Q: What is the target?

A: It is a CAP-Gly domain-containing protein from a protostome animal, possibly just one domain of it. The binder is a nanobody. Nothing here has been made or tested, so all structures and outcomes are computed.

Q: The target sequence is MSGQGSKAGTLKYRGTTEFAPGDWCGVELDEPVGKNDGSVEGVRYFKCEPKFGLFAPAHKLSKSPSSRRPSTMSDPPAAWICP

The starting nanobody is EVQLVESGGGLVQPGGSLRLSCAASGRTFGLYYMAWFRQAPGQEREFVAGISWSGRRILYADSVRGRFTNSRDNSKNTLYLQMNSLRAEDTAVYYCAADDEASNSDELTPDDFEYWGQGTLVTVSS

In silico complex, binder last:
């Protein structure tokens, strides 16, 4: 539970989509408070359990500052917070 | 930020028609859902109709299905509601709502929407 009404998770997709214009981020959330399973309108961008997926415009997401290290390893992406 | 401004409300007799418009401005590209909600005095805000950016998902409350038509013109960033066969129980303030987050849900509630207009009053009275 992220508390304070924030949604946190792992970035799974970044780019354009077929459902709407713009630059989109697809996030697998830590809690089942999302709106999809990594697919929208029949097109799959990533895979997760239902209600764990969230697509939002890239400008609305922020990277958690908890990691200071430039990562050269394949660690999961830093947590993302929706306003 | 996104601003929504409704227009087209007014007084109409039962059986009549009205067309509502909602103009969106600001950072409007990528507004996945746009929707109409309505609120009568003493009632909770209720879902009326919703439409995705692509138009592939169009949703209606049962109480308006077959009478109201929801559409959007993305080139003008405008949402429309054509209301036909109006009844007294359609009297309410109609609100335009929009949200960025893409969804597979068939049920939309006020909590699903971040952006709201100030509303336009529709009165259906004999």
């Amino acid at each position: 539970m992220s508390g304070q009404g924030s949604k946190a998770g792992t970035l799974k997709y970044r780019g354009t989509t077929e459902f709407a214009p713009g630059d989109w981020c697809g996030v697998e959330l830590d809690e089942p408070v999302g709106k999809n399973d990594g697919s929208v309108e029949g097109v799959r961008y990533f895979k997760c359990e239902p209600k764990f997926g969230l697509f939002a415009p890239a400008h609305k997401l922020s990277k958690s500052p908890s990691s200071r290290r430039p990562s050269t390893m394949s660690d999961p992406p830093a947590a993302w917070i929706c306003p | 930020e996104v601003q929504l401004v409704e227009s087209g409300g007014g007084l109409v007799q039962p059986g009549g028609s009205l067309r509502l418009s909602c103009a969106a401005s600001g950072r409007t590209f990528g507004l996945y859902y746009m929707a109409w909600f309505r609120q009568a005095p003493g009632q909770e805000r209720e879902f009326v109709a919703g439409i995705s950016w692509s138009g592939r998902r169009i949703l209606y409350a049962d109480s308006v299905r077959g009478r109201f038509t929801n559409s959007r013109d993305n080139s003008k960033n405008t949402l429309y509601l054509q209301m036909n066969s109006l009844r007294a129980e359609d009297t309410a303030v109609y609100y335009c709502a929009a949200d960025d987050e893409a969804s597979n849900s068939d049920e939309l509630t006020p909590d699903d929407f971040e952006y709201w207009g100030q509303g336009t009053l529709v009165t259906v009275s004999s």

Where do they meet?

A: The target offers a largely nonpolar patch, including Phe19, Pro21, Val40, Leu54, Phe55 and Pro57, along with charged Lys7, Lys35, Glu41 and Lys60. The nanobody reaches it with all three CDR loops. Numbering runs sequentially along each chain, without an antibody scheme.

Q: What do the mutations T28Q, G30P and R56K do together?

A: They are predicted to be beneficial. In CDR1, Pro30 rests against target Pro21, which glycine only grazed, and may stiffen the loop. Binder Phe29 gains contacts, although Arg27 leaves target His59. Lys56 in CDR2 settles against target Glu41, and Gln28 has no steady partner. The credit cannot be divided, and this becomes the best design so far.

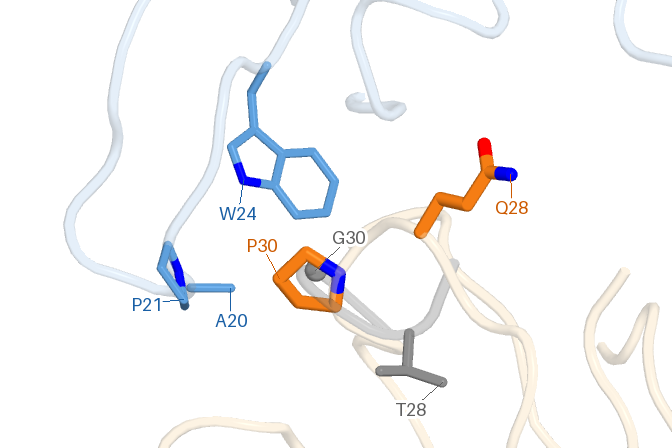
G30P and T28Q near target Ala20, Pro21 and Trp24, with old side chains gray, new ones orange and target residues blue. Throughout, dashed lines are the polar contacts of just the one model drawn; the text goes by what most predictions agree on, which may be fewer bonds.

Q: What about F29S, L108Y and E114Q?

A: This variant is predicted to be advantageous, and all three mutations carry forward. Ser29 gives up phenylalanine's broad contact but still touches target Pro57 and hydrogen-bonds to His59. In CDR3, Gln114 replaces a salt bridge to target Lys60 with a hydrogen bond, while position 108 stays off the interface. These contacts do not readily explain the gain.

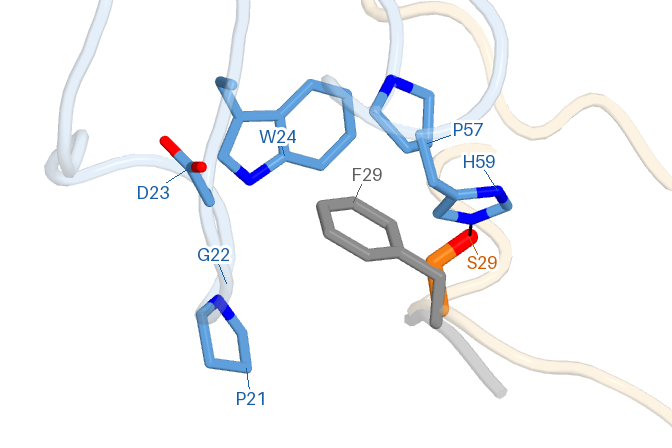
F29S beside target Trp24, Pro57 and His59.

Q: And R57W, A102I and D112E?

A: They are predicted to be severely damaging, and no reliable binding pose emerges. Binder Arg57 lay against target Glu41, and Asp112 only brushed Lys35. Ala102 nestled against target Phe19 and Val40 while pairing backbones with Phe55, so isoleucine may be too bulky there.

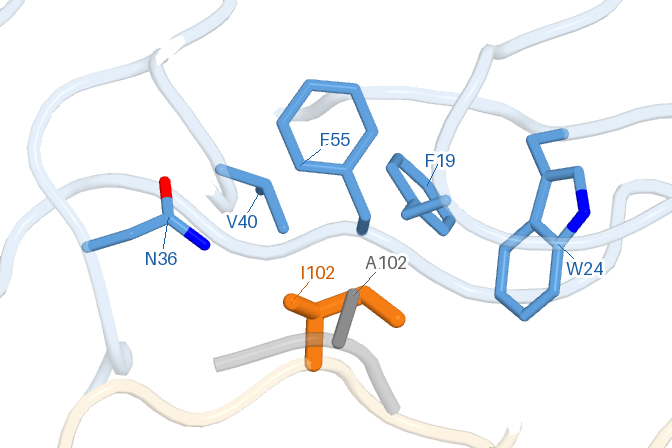
A102I among target Phe19, Val40 and Phe55.

Q: How do P30N, S52G and S105A fare?

A: The set is predicted to be deleterious. Asn30 hydrogen-bonds to the backbone of target Pro21 and touches Trp24 and Pro57, but neighboring Ser29 loses its contacts. Gly52 in CDR2 lacks the hydroxyl that bonded to target Glu41. Position 105 has no steady contact either way.

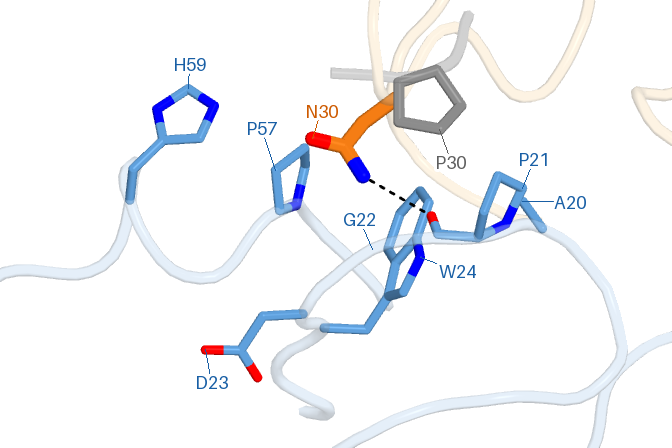
P30N near target Pro21, Trp24 and Pro57.

Q: What happens with Y32L, S52A and D100R?

A: They are predicted to be highly deleterious, leaving the pose uncertain. Binder Tyr32 covered target Phe19 and Val40 and, like Ser52, hydrogen-bonded to Glu41. Neither replacement has a hydroxyl. In CDR3, Arg100 also brings positive charge to where aspartate paired with target Lys60.

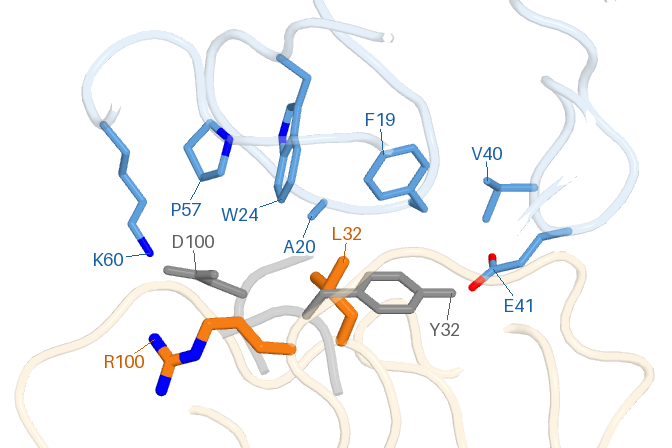
Y32L and D100R with target Phe19, Val40, Glu41 and Lys60.

Q: And S54D, E101Y and S103R?

A: This variant is predicted to be very damaging, with no dependable pose. Asp54 puts an acid where serine bonded to target Glu41. Tyr101 cannot keep glutamate's salt bridges to target Lys7 and Lys35, and Arg103 adds positive charge where serine touched Lys35. Any of these mismatches could contribute.

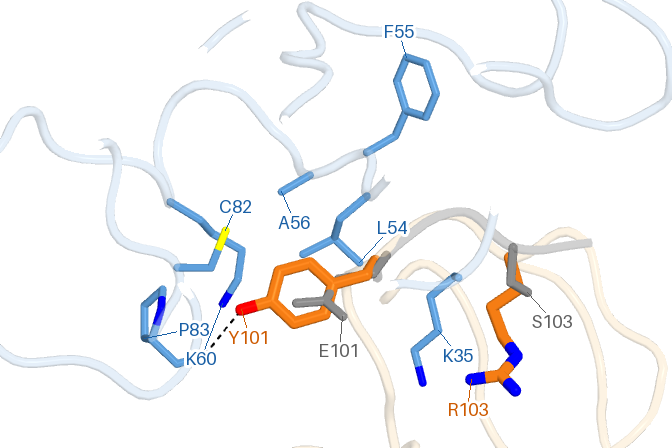
E101Y and S103R near target Lys35, Leu54 and Phe55.

Q: What of S29Q, S54D and D100Q?

A: Together they are predicted to be strongly deleterious. Asp54 sits close to target Glu41, probably repelling it, and binder Ser52 loses its bond there too. Gln100 holds target Lys60 by a hydrogen bond in place of a salt bridge, and Gln114 lets go of it. Gln29 keeps target His59 but leaves Pro57.

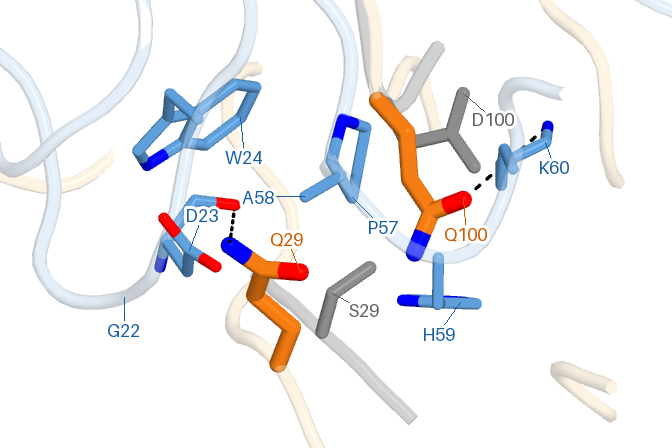
D100Q and S29Q beside target Pro57, His59 and Lys60.

Q: How about S29G, Y32G and E101Q?

A: They are predicted to be severely damaging, and the model cannot place the nanobody with confidence. The glycines remove side chains that met target Pro57, His59, Phe19, Val40 and Glu41, and may loosen CDR1. Gln101 keeps glutamate's shape but lacks the charge that suited the target's lysines.

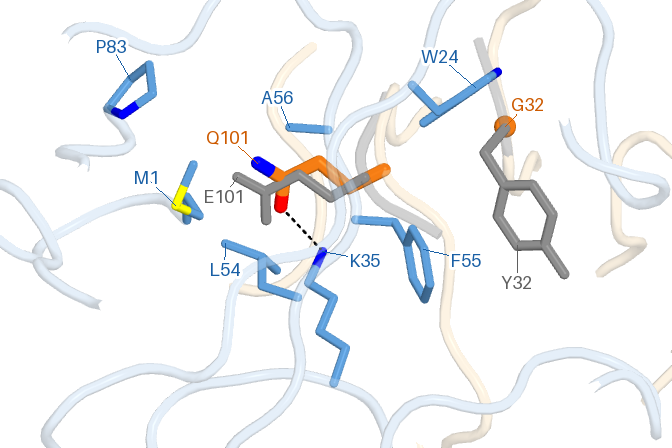
E101Q and Y32G with target Trp24, Lys35 and Leu54.

Q: And S29L, S52T and E101N?

A: The combination is predicted to be highly deleterious. Short, neutral Asn101 touches target Leu54 but loses both lysines. Leu29 and Thr52 only skim target His59 and Glu41, where serines made hydrogen bonds. Binder Arg57 and Gln114 also lose their contacts.

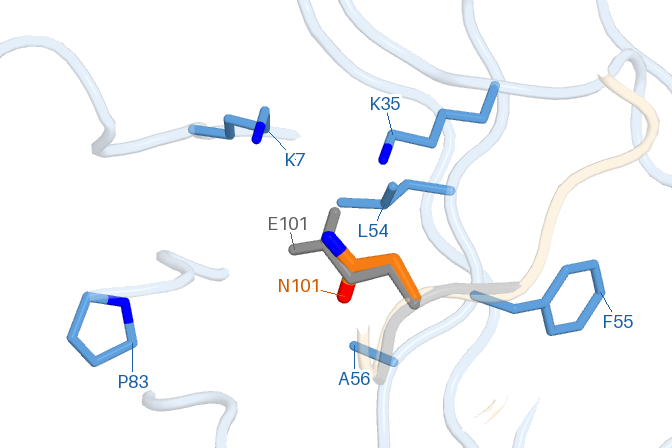
E101N near target Lys7, Lys35 and Leu54.

Q: What do Y33R, W53Y and N104S do?

A: They are predicted to be very damaging. Position 33 had no steady contact, but arginine there brings a like charge near target Lys35. Ser104 stays bonded to Lys35 yet loses asparagine's bonds to the backbone of target Ser39 and Glu41, perhaps for lack of reach. Tyr53 meets target Ala20 and Pro21, as tryptophan did.

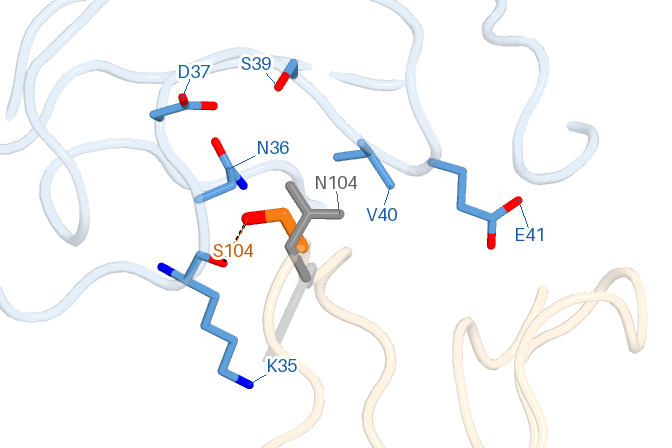
N104S along target Lys35, Asn36, Ser39 and Glu41.

Q: And D100F, S103G and E107D?

A: This variant is predicted to be beneficial and becomes the best design so far. Phe100 gives up the salt bridge to target Lys60 but spreads across Ala56, Pro57, Lys60 and Pro83. Covering that largely nonpolar surface plausibly outweighs the lost charge pair, though the mutation is not isolated. Gly103 only grazes target Lys35, Asp107 has no steady partner, and Gln114 releases Lys60.

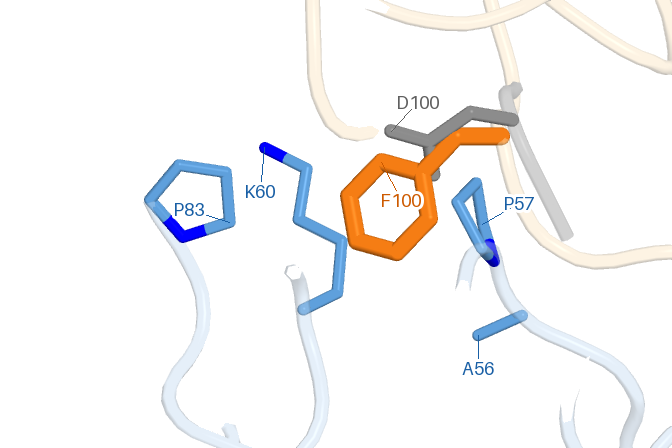
D100F beside target Ala56, Pro57, Lys60 and Pro83.

Q: What about R57H, E101I and Y115I?

A: They are predicted to be strongly deleterious. Ile101 touches target Lys35, Leu54 and Ala56 but forms no salt bridges. Ile115 loses tyrosine's hydrogen bond to target Lys60, and both His57 and Lys56 in CDR2 slip away from target Glu41. Nonpolar contact seems a poor substitute for these pairings.

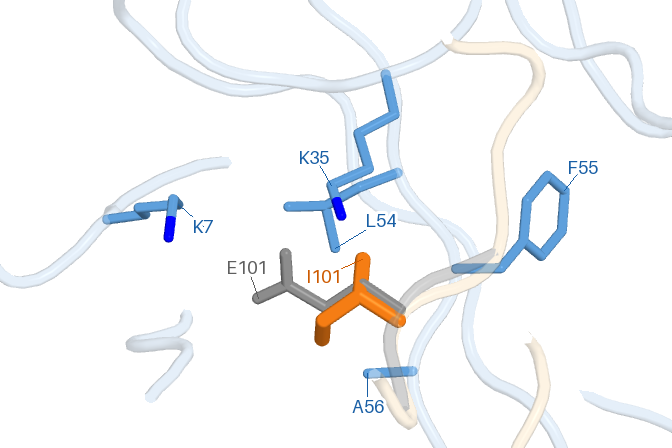
E101I among target Lys7, Lys35, Leu54 and Ala56.

Q: How do S54R, F100W and E101M compare?

A: They are predicted to be damaging, though less severely. Arg54 trades target Glu41 for Phe19 and the backbone of Glu18. Trp100 covers much the same surface as phenylalanine, reaching target Ile81 instead of Pro83. Met101 still lies against target Lys35 and Leu54 but loses the salt bridges. A new one from binder Asp112 to Lys35 may partly compensate.

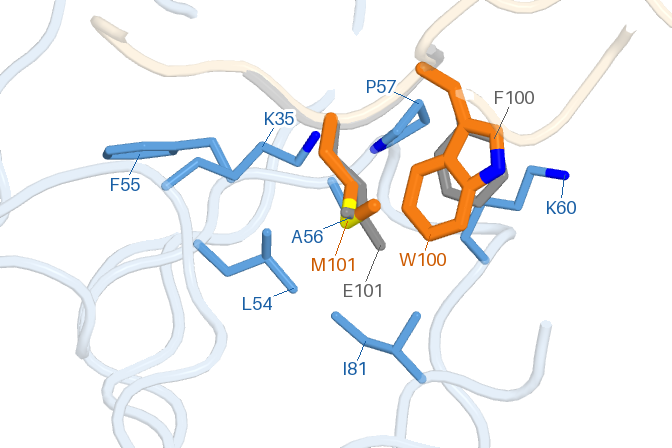
F100W and E101M with target Lys35, Leu54, Pro57, Lys60 and Ile81.

Q: And P30S, F100D and E101I?

A: The set is predicted to be highly damaging. Asp100 regains the salt bridge to target Lys60 but leaves Ala56 and Pro83, while Ile101 again forfeits the bridges to Lys7 and Lys35. Ser30 still touches target Pro21, but binder Ser29 loses Pro57 and Ala102 loses Val40.

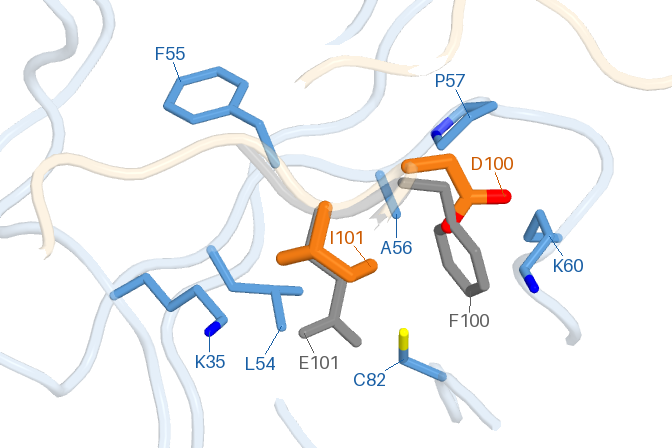
F100D and E101I near target Lys35, Leu54, Pro57 and Lys60.

Q: What happens with S52Y, F100S and D112P?

A: They are predicted to be severely deleterious. Little Ser100 reaches only target Pro57. Tyr52 loses serine's bond to target Glu41 and may crowd its neighbors, since binder Ser54 loses its bond too and Tyr32 loses some packing. Pro112 drops a backbone hydrogen bond with target Lys35.

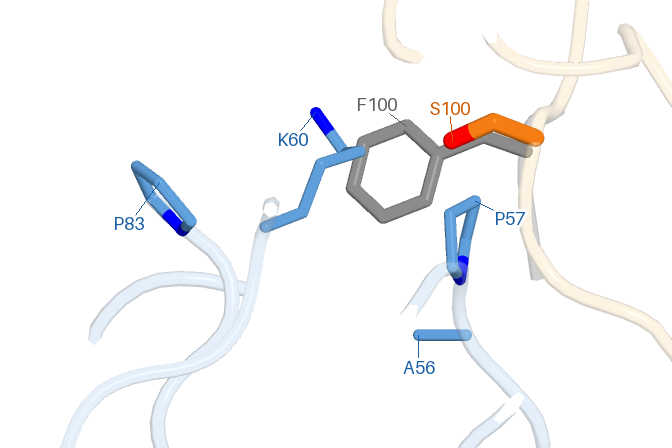
F100S beside target Ala56, Pro57, Lys60 and Pro83.

Q: And G103Y, D112E and Y115F?

A: This variant is predicted to be very damaging. Phe115 lacks the hydroxyl that bonded to target Lys60. Tyr103 adds contact with target Lys35, and Glu112 keeps the backbone bond there. The contacts hardly explain so large a drop, though tyrosine might strain a turn that glycine accommodates.

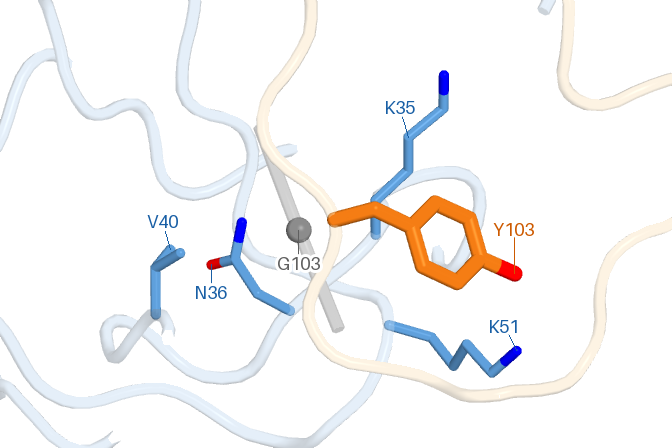
G103Y near target Lys35, Asn36 and Val40.

Q: Which design comes out best?

A: The one combining T28Q, F29S, G30P, R56K, D100F, S103G, E107D, L108Y and E114Q. It is predicted to be far better than the start, with a confidently modelled interface.

Its sequence is EVQLVESGGGLVQPGGSLRLSCAASGRQSPLYYMAWFRQAPGQEREFVAGISWSGKRILYADSVRGRFTNSRDNSKNTLYLQMNSLRAEDTAVYYCAADFEAGNSDDYTPDDFQYWGQGTLVTVSS

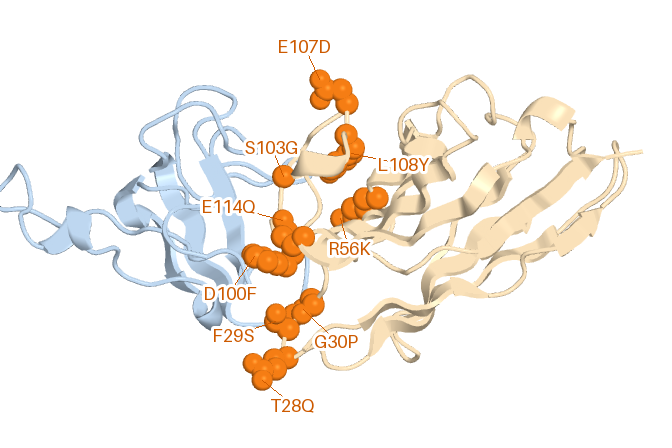
The final complex, with the target pale blue, the binder pale orange and side chains that differ from the start as orange spheres.

Q: What does this target want from a binder?

A: Because the mutations come in groups, each preference is an inference. The predictions favor hydroxyls around target Glu41, from binder Tyr32 and the small Ser52 and Ser54, with Lys56 and Arg57 alongside. They favor acidic Glu101 at target Lys7 and Lys35, supported by Asp99, and aromatic Phe100 over target Ala56, Pro57 and Pro83.

Small Ala102 and polar Asn104 suit the backbone contacts, Pro30 and Trp53 suit target Pro21, and Tyr115 supplies a hydrogen bond to target Lys60. The predictions disfavor an acid beside target Glu41, arginine near Lys35, losing the charge at binder position 101, and bulk at 52, 102 or 103.